Engineer: The target is a quercetin dioxygenase-like cupin family protein. Its site mixes strand edges with loops bearing histidines, charges and a tryptophan, so an antibody Fv has to cover nonpolar patches while satisfying polar groups.

The target sequence is MDRVTTDDRSPSTVAEGVSLADLARGERASMKFWRVEPGSTLPTHSHGNEQIGYVISGALTAVLADGTRPLPAGTSYAFESGELHGAENRGDEPAMGIGVLSPPRDAPDWGDGGE

The starting Fv is VH: EVQLVESGGGLVQPGGSLRLSCAASGFTISNHIMHWVRQAPGKGLEWVASIVVNPLRTYYADSVKGRFTISADTSKNTAYLQMNSLRAEDTAVYYCARDFDFGFDYWGQGTLVTVSS VL: DIQMTQSPSSLSASVGDRVTITCRASQRVYDVGYIAWYQQKPGKAPKLLIYSDTNLQSGVPSRFSGSRSGTDFTLTISSLQPEDFATYYCQQSGYSGIATFGQGTKVEIK

In silico complex, binder last:
Amino acid sequence: MDRVTTDDRSPSTVAEGVSLADLARGERASMKFWRVEPGSTLPTHSHGNEQIGYVISGALTAVLADGTRPLPAGTSYAFESGELHGAENRGDEPAMGIGVLSPPRDAPDWGDGGE
Amino acid sequence: EVQLVESGGGLVQPGGSLRLSCAASGFTISNHIMHWVRQAPGKGLEWVASIVVNPLRTYYADSVKGRFTISADTSKNTAYLQMNSLRAEDTAVYYCARDFDFGFDYWGQGTLVTVSS
Amino acid sequence: DIQMTQSPSSLSASVGDRVTITCRASQRVYDVGYIAWYQQKPGKAPKLLIYSDTNLQSGVPSRFSGSRSGTDFTLTISSLQPEDFATYYCQQSGYSGIATFGQGTKVEIK
């Protein structure tokens, strides 16, 4: 059994106002906690991992190749393997949630770039 | 089969213009980020530009900002690089490439641009 | 501007040797994003070896591996083969929308 709380992890900033933290990890899937500050954008990208997620609080807008989709708190979502996707927080409060990726994907180890 | 074919290279005088094409087959370009990368004779690789087709976003290396424009025509499954105000240092083989997960997994064969007086 | 510095600029090694090429970023890590590694032989387009720091591209032999420690990024060839004579490039890209290549490392077989 692997048990992790958000307080156990240091988040990694992946874009201005966007952070990820590794949560529980199994052999076939991993979970991340994500946070997007008001007005912030996670630019469009792709990965081979299929991703399902759930918005815990705030609201997020998914940005897809064929348009946008609102994701208010309480919404689950799925991005297929290789699907281009991005995200925007168009609201006034932080958006937070979880994403599960299969196969597993770690948050990047950004470290301290200057030493 | 995924293929990228560049065309439109040639000899041009300084200050001139050229338009390069990157015809894609085996995938739909609007579902991928597309890049241009160049390589001067005997030199290393230099990233030039990228495009996300929708929502439209474009990015440029500082060396080409204001002179080069990347674009795409989804009905022809083709990306373009419009190169204006060409300089001798723009002489290079120009490759187009497809992005997947922060790597360029498919490349064209390249097209040579020579800028010479 | 993010600069990617590769070392060494060139190296000579024997078949079977372990070869290590290092790439270092000049700036803060999250702006650097992810690292890819490419192999290029004369007259050919580059070939992707490693993407997203450590993922081996399909069809690439398992003797190639990538790793990251802070701002230091490493391509390792565990047992050099004759077909590995080539120039190798690191490349950063991330959510900033830009990408930068290192200057390249030429690997020569003794």

Analyst: All structures and outcomes here are computed, and no experiment backs them. Numbering is sequential along each chain; H: and L: mark the binder's heavy and light chains, and target residues have no prefix.

Engineer: The first trial is L:V32E, in CDR-L1, where the valine has no steady target contact. What happens?

Analyst: Computed binding goes up, and the mutation is kept. The glutamate only grazes W110, but L:A25 now packs against W110, L:G33 makes a backbone hydrogen bond to it, and L:D31 meets S12. The benefit probably comes from repositioning the loop.

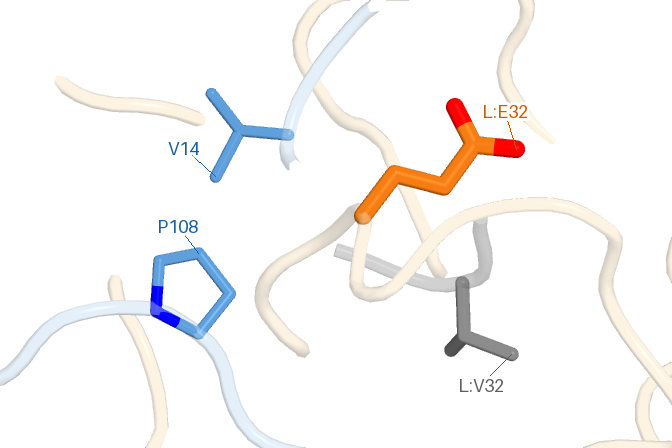
L:V32E near V14 and P108, with the old binder laid onto the new pose; the old side chain is gray, the new one orange and target residues blue. Here and below, any dashes link polar atoms that lie close in one sampled model; the description keeps to bonds found in a majority of the models.

Engineer: What about H:N31K in CDR-H1? The asparagine brushes A65 and L84.

Analyst: Predicted binding is about the same, so the asparagine stays. The lysine brushes only L84, suggesting that this peripheral position contributes little with either residue.

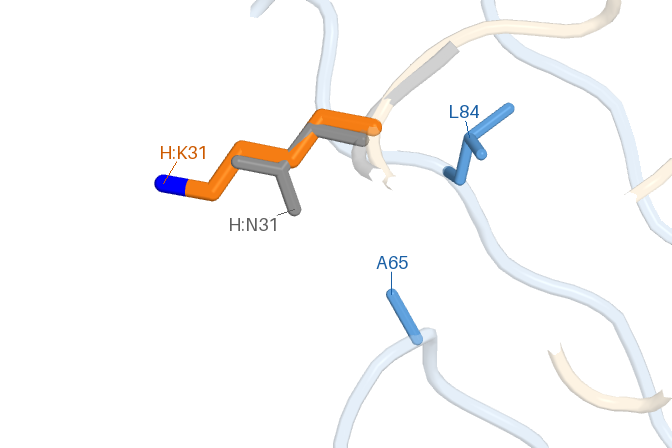
H:N31K with A65 and L84.

Engineer: Next, L:Y30N comes with L:D31M. The tyrosine lies against T13, A15 and E16. The aspartate touches S12 and P108, pairs backbones with T13, and sits near the like-charged D109.

Analyst: The pair is predicted to bind worse and is dropped. L:N30 finds no steady contact, and L:M31 rests on V14. Losing the ring and the backbone pairing may outweigh any relief of charge repulsion.

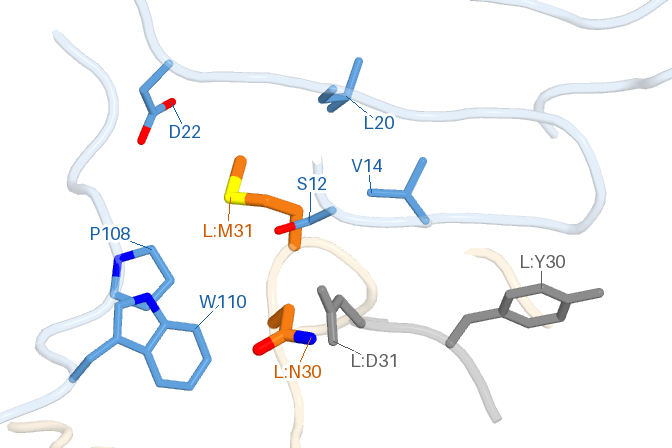
L:Y30N and L:D31M, with the old binder laid onto the new pose, among S12, V14, L20, D22, P108 and W110.

Engineer: And H:S30R with L:G33S? The CDR-H1 serine skims A65 and L84, while the glycine has that backbone bond to W110.

Analyst: Predicted binding is stronger, and both carry forward. H:R30 packs against A65 and L:S33 against W110. L:D31 takes over the backbone bond to W110, L:E32 pairs backbones with T13, and L:Y30 gains V14. L:A25 and L:Q92 leave W110, and H:F100 leaves G82. A better fit along the strand edge could explain the gain, though neither mutation can be credited alone.

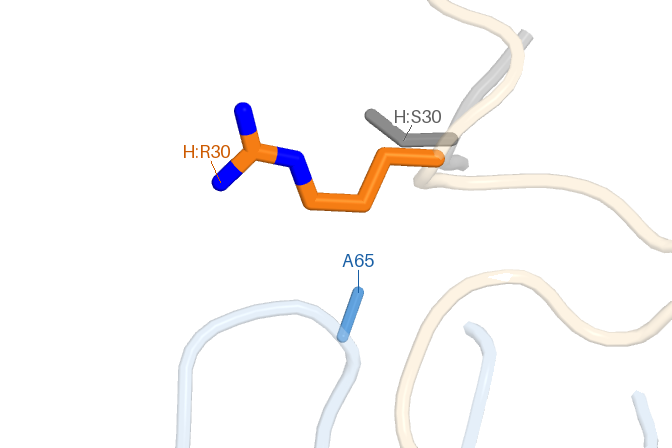
H:S30R with A65.

Engineer: Now take H:P55T and H:F100Y. The CDR-H2 proline rests on V63, and the CDR-H3 phenylalanine on H47 and G48.

Analyst: Computed binding goes down sharply, and both are discarded. No reliable pose emerges, so there are no contacts to interpret. Threonine might loosen a turn that proline holds, or the added hydroxyl might fit poorly.

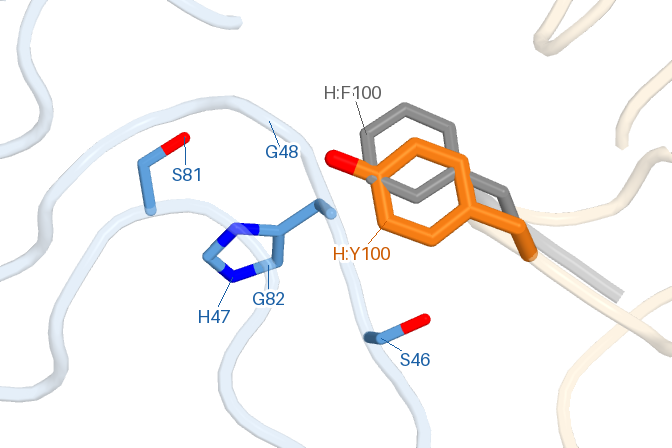
H:F100Y with S46, H47, G48, S81 and G82.

Engineer: H:D99E lengthens a CDR-H3 acid that only grazes S46. Does that matter?

Analyst: It does: this design is superior by the score and becomes the best design so far. The glutamate still only grazes S46, but neighboring H:F100 regains G82. The extra methylene may help seat the loop; direct contacts don't explain the gain.

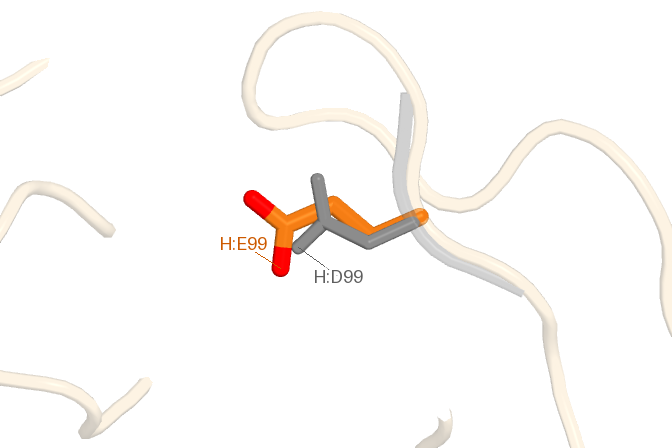
H:D99E, with no target residue close enough to be drawn.

Engineer: How do L:Y30E and L:Y95S fare? L:Y30 covers T13, V14 and A15, and L:Y95 in CDR-L3 contacts V14, L42, P43 and H45.

Analyst: Predicted binding is far weaker, with no dependable pose, so the tyrosines stay. Both rings border V14, and swapping them for smaller polar groups plausibly strips the cover from a largely nonpolar patch. Their separate shares are unknown.

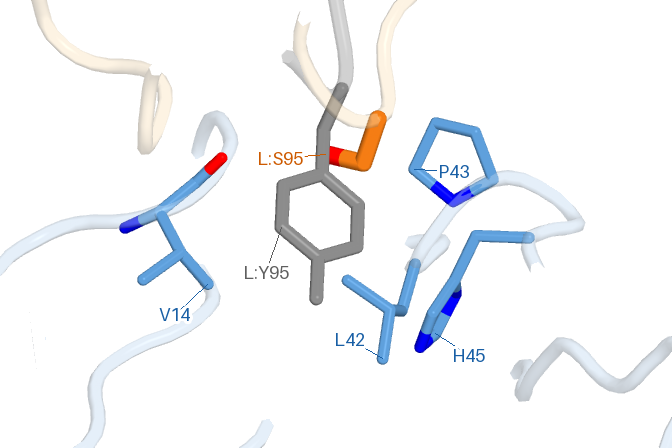
L:Y95S with V14, L42, P43 and H45.

Engineer: Consider L:Y30M with L:D31V. The tyrosine spans T13 to A15. The aspartate now sits against S12 and T13, hydrogen bonding to T13 through both side chain and backbone, and to W110 through its backbone.

Analyst: This variant is predicted to bind much worse and is set aside. L:M30 holds only T13, L:V31 just brushes V14 and W110, and L:E32 loses its bonds to S12 and T13 and its contact with L20. Valine has no polar side chain to offer, so the neighboring bonds may unravel along with its own.

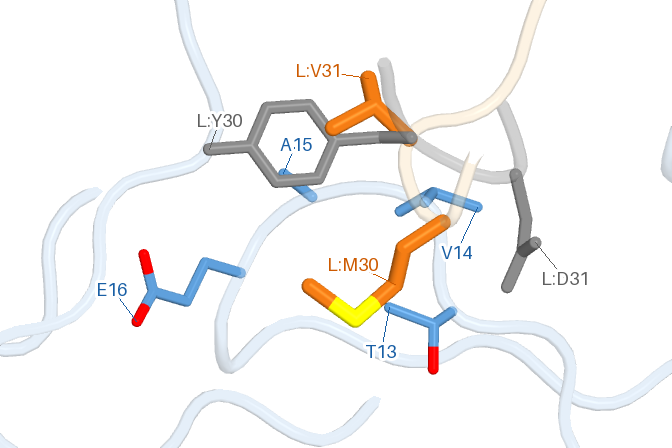
L:Y30M and L:D31V, with the old binder laid onto the new pose, beside T13, V14, A15 and E16.

Engineer: Then H:F100H and L:E32D. The phenylalanine lies on H47, G48 and G82. The glutamate by now packs along S12, T13, V14 and L20, hydrogen bonds to S12 and pairs backbones with T13.

Analyst: They are far inferior by the score, and neither is kept. H:H100 makes only glancing contacts, and L:D32 retains just V14. L:R68 gains a bond to the D109 backbone, but H:D101 loses its bond to S46 and L:D31 loses bonds to T13. Aspartate keeps the charge yet may lack the reach, while histidine may be too small and polar.

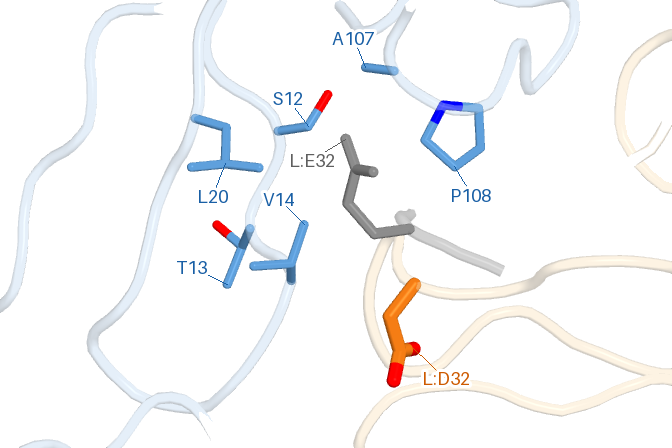
L:E32D with S12, T13, V14, L20, A107 and P108.

Engineer: What if L:E32T, replacing that same glutamate, comes with H:N54A? The CDR-H2 asparagine hydrogen bonds to the A65 backbone.

Analyst: Again computed binding goes down steeply, so both are rejected. Alanine cannot make that side-chain bond and only skims L64 and A65, while H:R30 also leaves A65. L:T32 touches V14 and P108, and L:D31 loses bonds to T13. New bonds from L:Y30 to W110 and L:R68 to D109 apparently do not compensate for disturbing both ends of the interface.

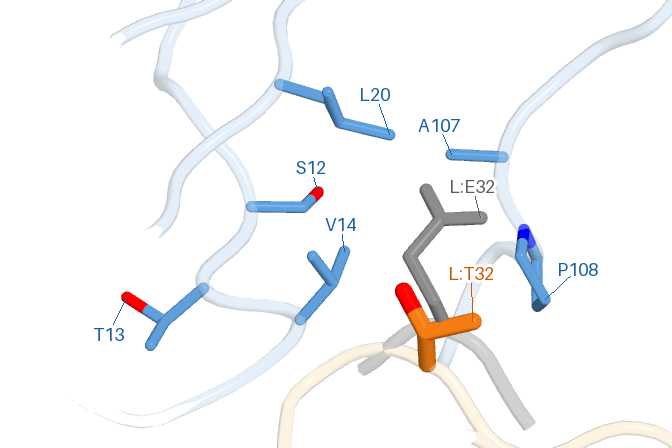
L:E32T with S12, T13, V14, L20, A107 and P108.

Engineer: L:D31N by itself keeps the shape of the aspartate that bonds to T13 and W110, but removes its charge. What follows?

Analyst: Predicted binding is weaker, so the aspartate remains. L:N31 merely brushes V14, A15 and E16. L:E32 loses its bonds to S12 and T13 and H:R30 loses A65, although L:S33 gains P108 and L:R68 bonds to D109. The amide replaces an acceptor oxygen with a donor group, which suggests that the network needs the carboxylate.

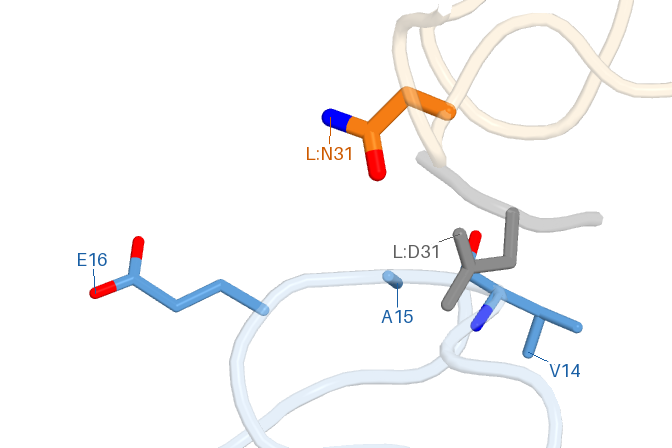
L:D31N, with the old binder laid onto the new pose, beside V14, A15 and E16.

Engineer: L:Y30W puts a larger ring where tyrosine covers T13, V14 and A15. How does it do?

Analyst: It is predicted to bind worse and is not adopted. Tryptophan keeps those contacts and adds E16, but L:D31 loses bonds to T13 and L:E32 its bond to S12. The extra bulk probably nudges the loop out of line.

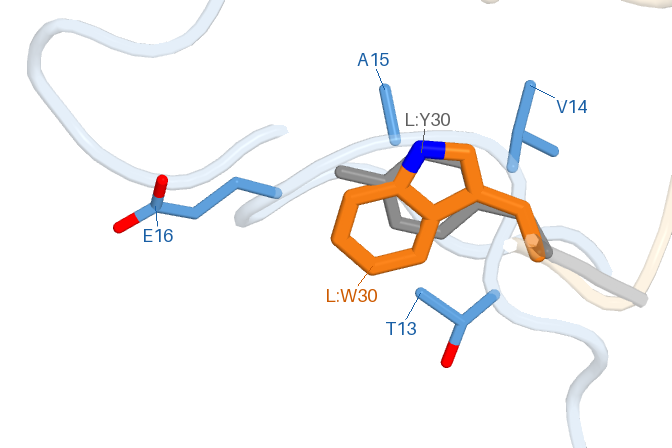
L:Y30W with T13, V14, A15 and E16.

Engineer: And L:Y34H, where the CDR-L1 tyrosine rests against P108?

Analyst: That one is inferior by the score, so tyrosine stays. Histidine still meets P108, yet the same L:D31 and L:E32 bonds disappear. The larger ring may brace the loop from a distance.

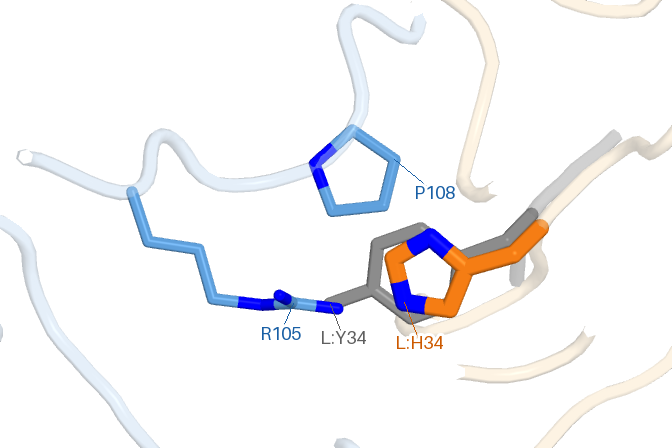
L:Y34H with R105 and P108.

Engineer: Next are H:I33M and L:R28H. The CDR-H1 isoleucine packs against L84. The CDR-L1 arginine lies on W110 and forms a salt bridge with D112.

Analyst: Predicted binding is much weaker, and the pair is dropped. Neither replacement holds a steady contact, H:D101 loses its bond to S46, and L:D31 loses bonds to T13. A shorter, mostly neutral histidine is a poor partner for D112, and flexible methionine may settle less well on L84; either could be responsible.

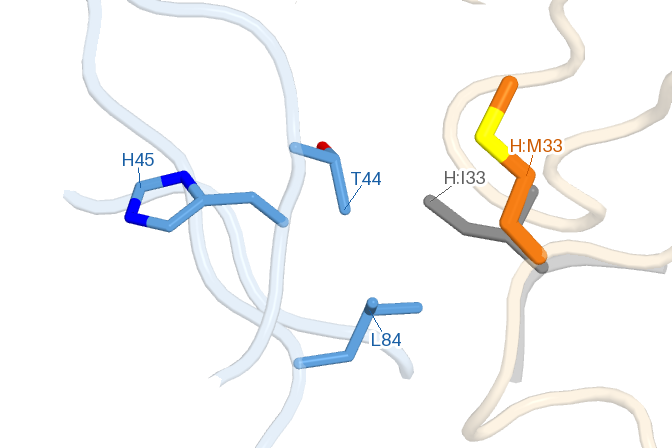
H:I33M with T44, H45 and L84.

Engineer: Suppose H:F100Y is paired with L:Y30V. The old rings cover H47, G48 and G82, and T13 to A15, respectively.

Analyst: Computed binding goes down a long way, and both original rings stay. H:Y100 keeps G48 and G82 but loses H47. L:V30 only grazes T13 and W110, and L:D31 loses packing and bonds at T13. Valine looks too small for its patch. H:F100Y has appeared only in pairs, so its own cost is uncertain.

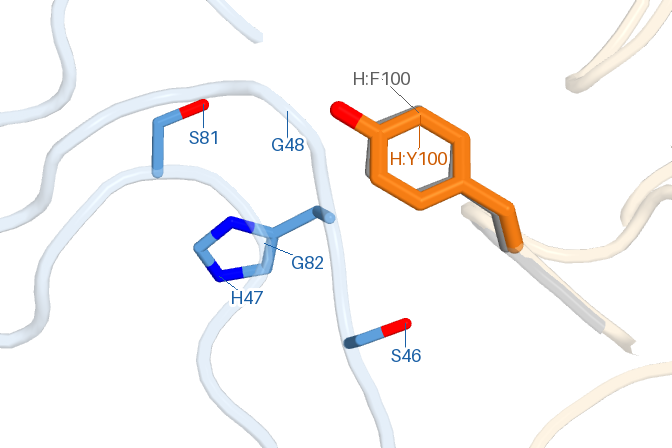
H:F100Y with S46, H47, G48, S81 and G82.

Engineer: What about H:F102Y, adding a hydroxyl to the CDR-H3 ring that packs against H45?

Analyst: The design is predicted to bind worse, so phenylalanine is retained. The tyrosine only skims H45, S46 and R105. L:Y34 and L:S52 gain hydrogen bonds to R105, but H:F100 leaves H47, L:Y30 leaves T13, and L:D31 loses a bond to T13. Accommodating the hydroxyl seems to shift both chains.

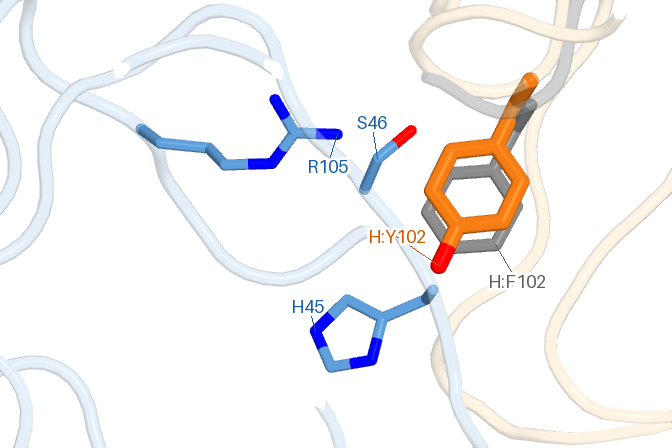
H:F102Y with H45, S46 and R105.

Engineer: L:R28V alone replaces the arginine that contacts W110 and bridges to D112. What is the result?

Analyst: It is far inferior by the score and is discarded. Valine still packs against W110, but the salt bridge is gone, and L:D31 loses S12 and its backbone bonds to T13. L:R68 gains a bond to D109. Nonpolar contact alone appears insufficient here, and the charge pair probably helps anchor the whole loop.

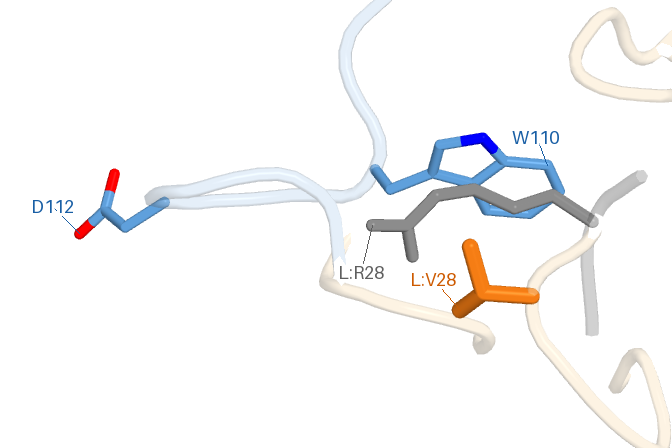
L:R28V with W110 and D112.

Engineer: Which design comes out best overall?

Analyst: The one carrying L:V32E, L:G33S, H:S30R and H:D99E. Its modelled interface is confident, and its predicted binding is far stronger than that of the starting Fv.

Its sequence is VH: EVQLVESGGGLVQPGGSLRLSCAASGFTIRNHIMHWVRQAPGKGLEWVASIVVNPLRTYYADSVKGRFTISADTSKNTAYLQMNSLRAEDTAVYYCAREFDFGFDYWGQGTLVTVSS VL: DIQMTQSPSSLSASVGDRVTITCRASQRVYDESYIAWYQQKPGKAPKLLIYSDTNLQSGVPSRFSGSRSGTDFTLTISSLQPEDFATYYCQQSGYSGIATFGQGTKVEIK

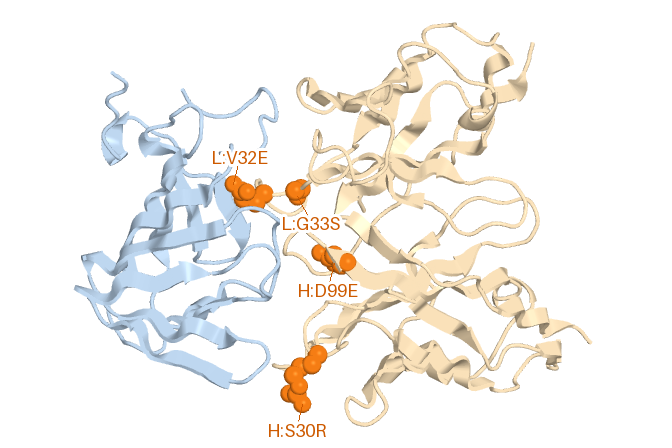
The final complex, with the target pale blue, the binder pale orange and side chains that differ from the start as orange spheres.

Engineer: So what does this target want from a binder?

Analyst: The predictions favor a CDR-L1 fitted closely along S12 to A15, with tyrosine at L:30, aspartate at L:31 and glutamate at L:32. They favor a long cation at L:28 for W110 and D112, and tyrosine at L:34 against P108. L:S33 and the framework residues L:R68, L:T71 and L:F73 also surround W110, while L:Y95 covers V14, L42, P43 and H45.

On the heavy chain, they favor phenylalanines at H:100 and H:102 along H45 to G48, with glutamate at H:99. Between the rings, H:D101, never itself mutated, bonds to S46 and G48 and bridges to R105. H:N54 bonds to A65, while H:R30, H:I33, H:V52 and H:P55 supply packing. Evidence for several of these positions comes only from paired mutations, and H:V52 and the framework contacts are untested.

The predictions argue against neutralizing L:D31 or L:R28, resizing the CDR-L1 rings, or adding a hydroxyl at H:102. Above all, they disfavor new contacts that come at the cost of the hydrogen bonds to S12 and T13.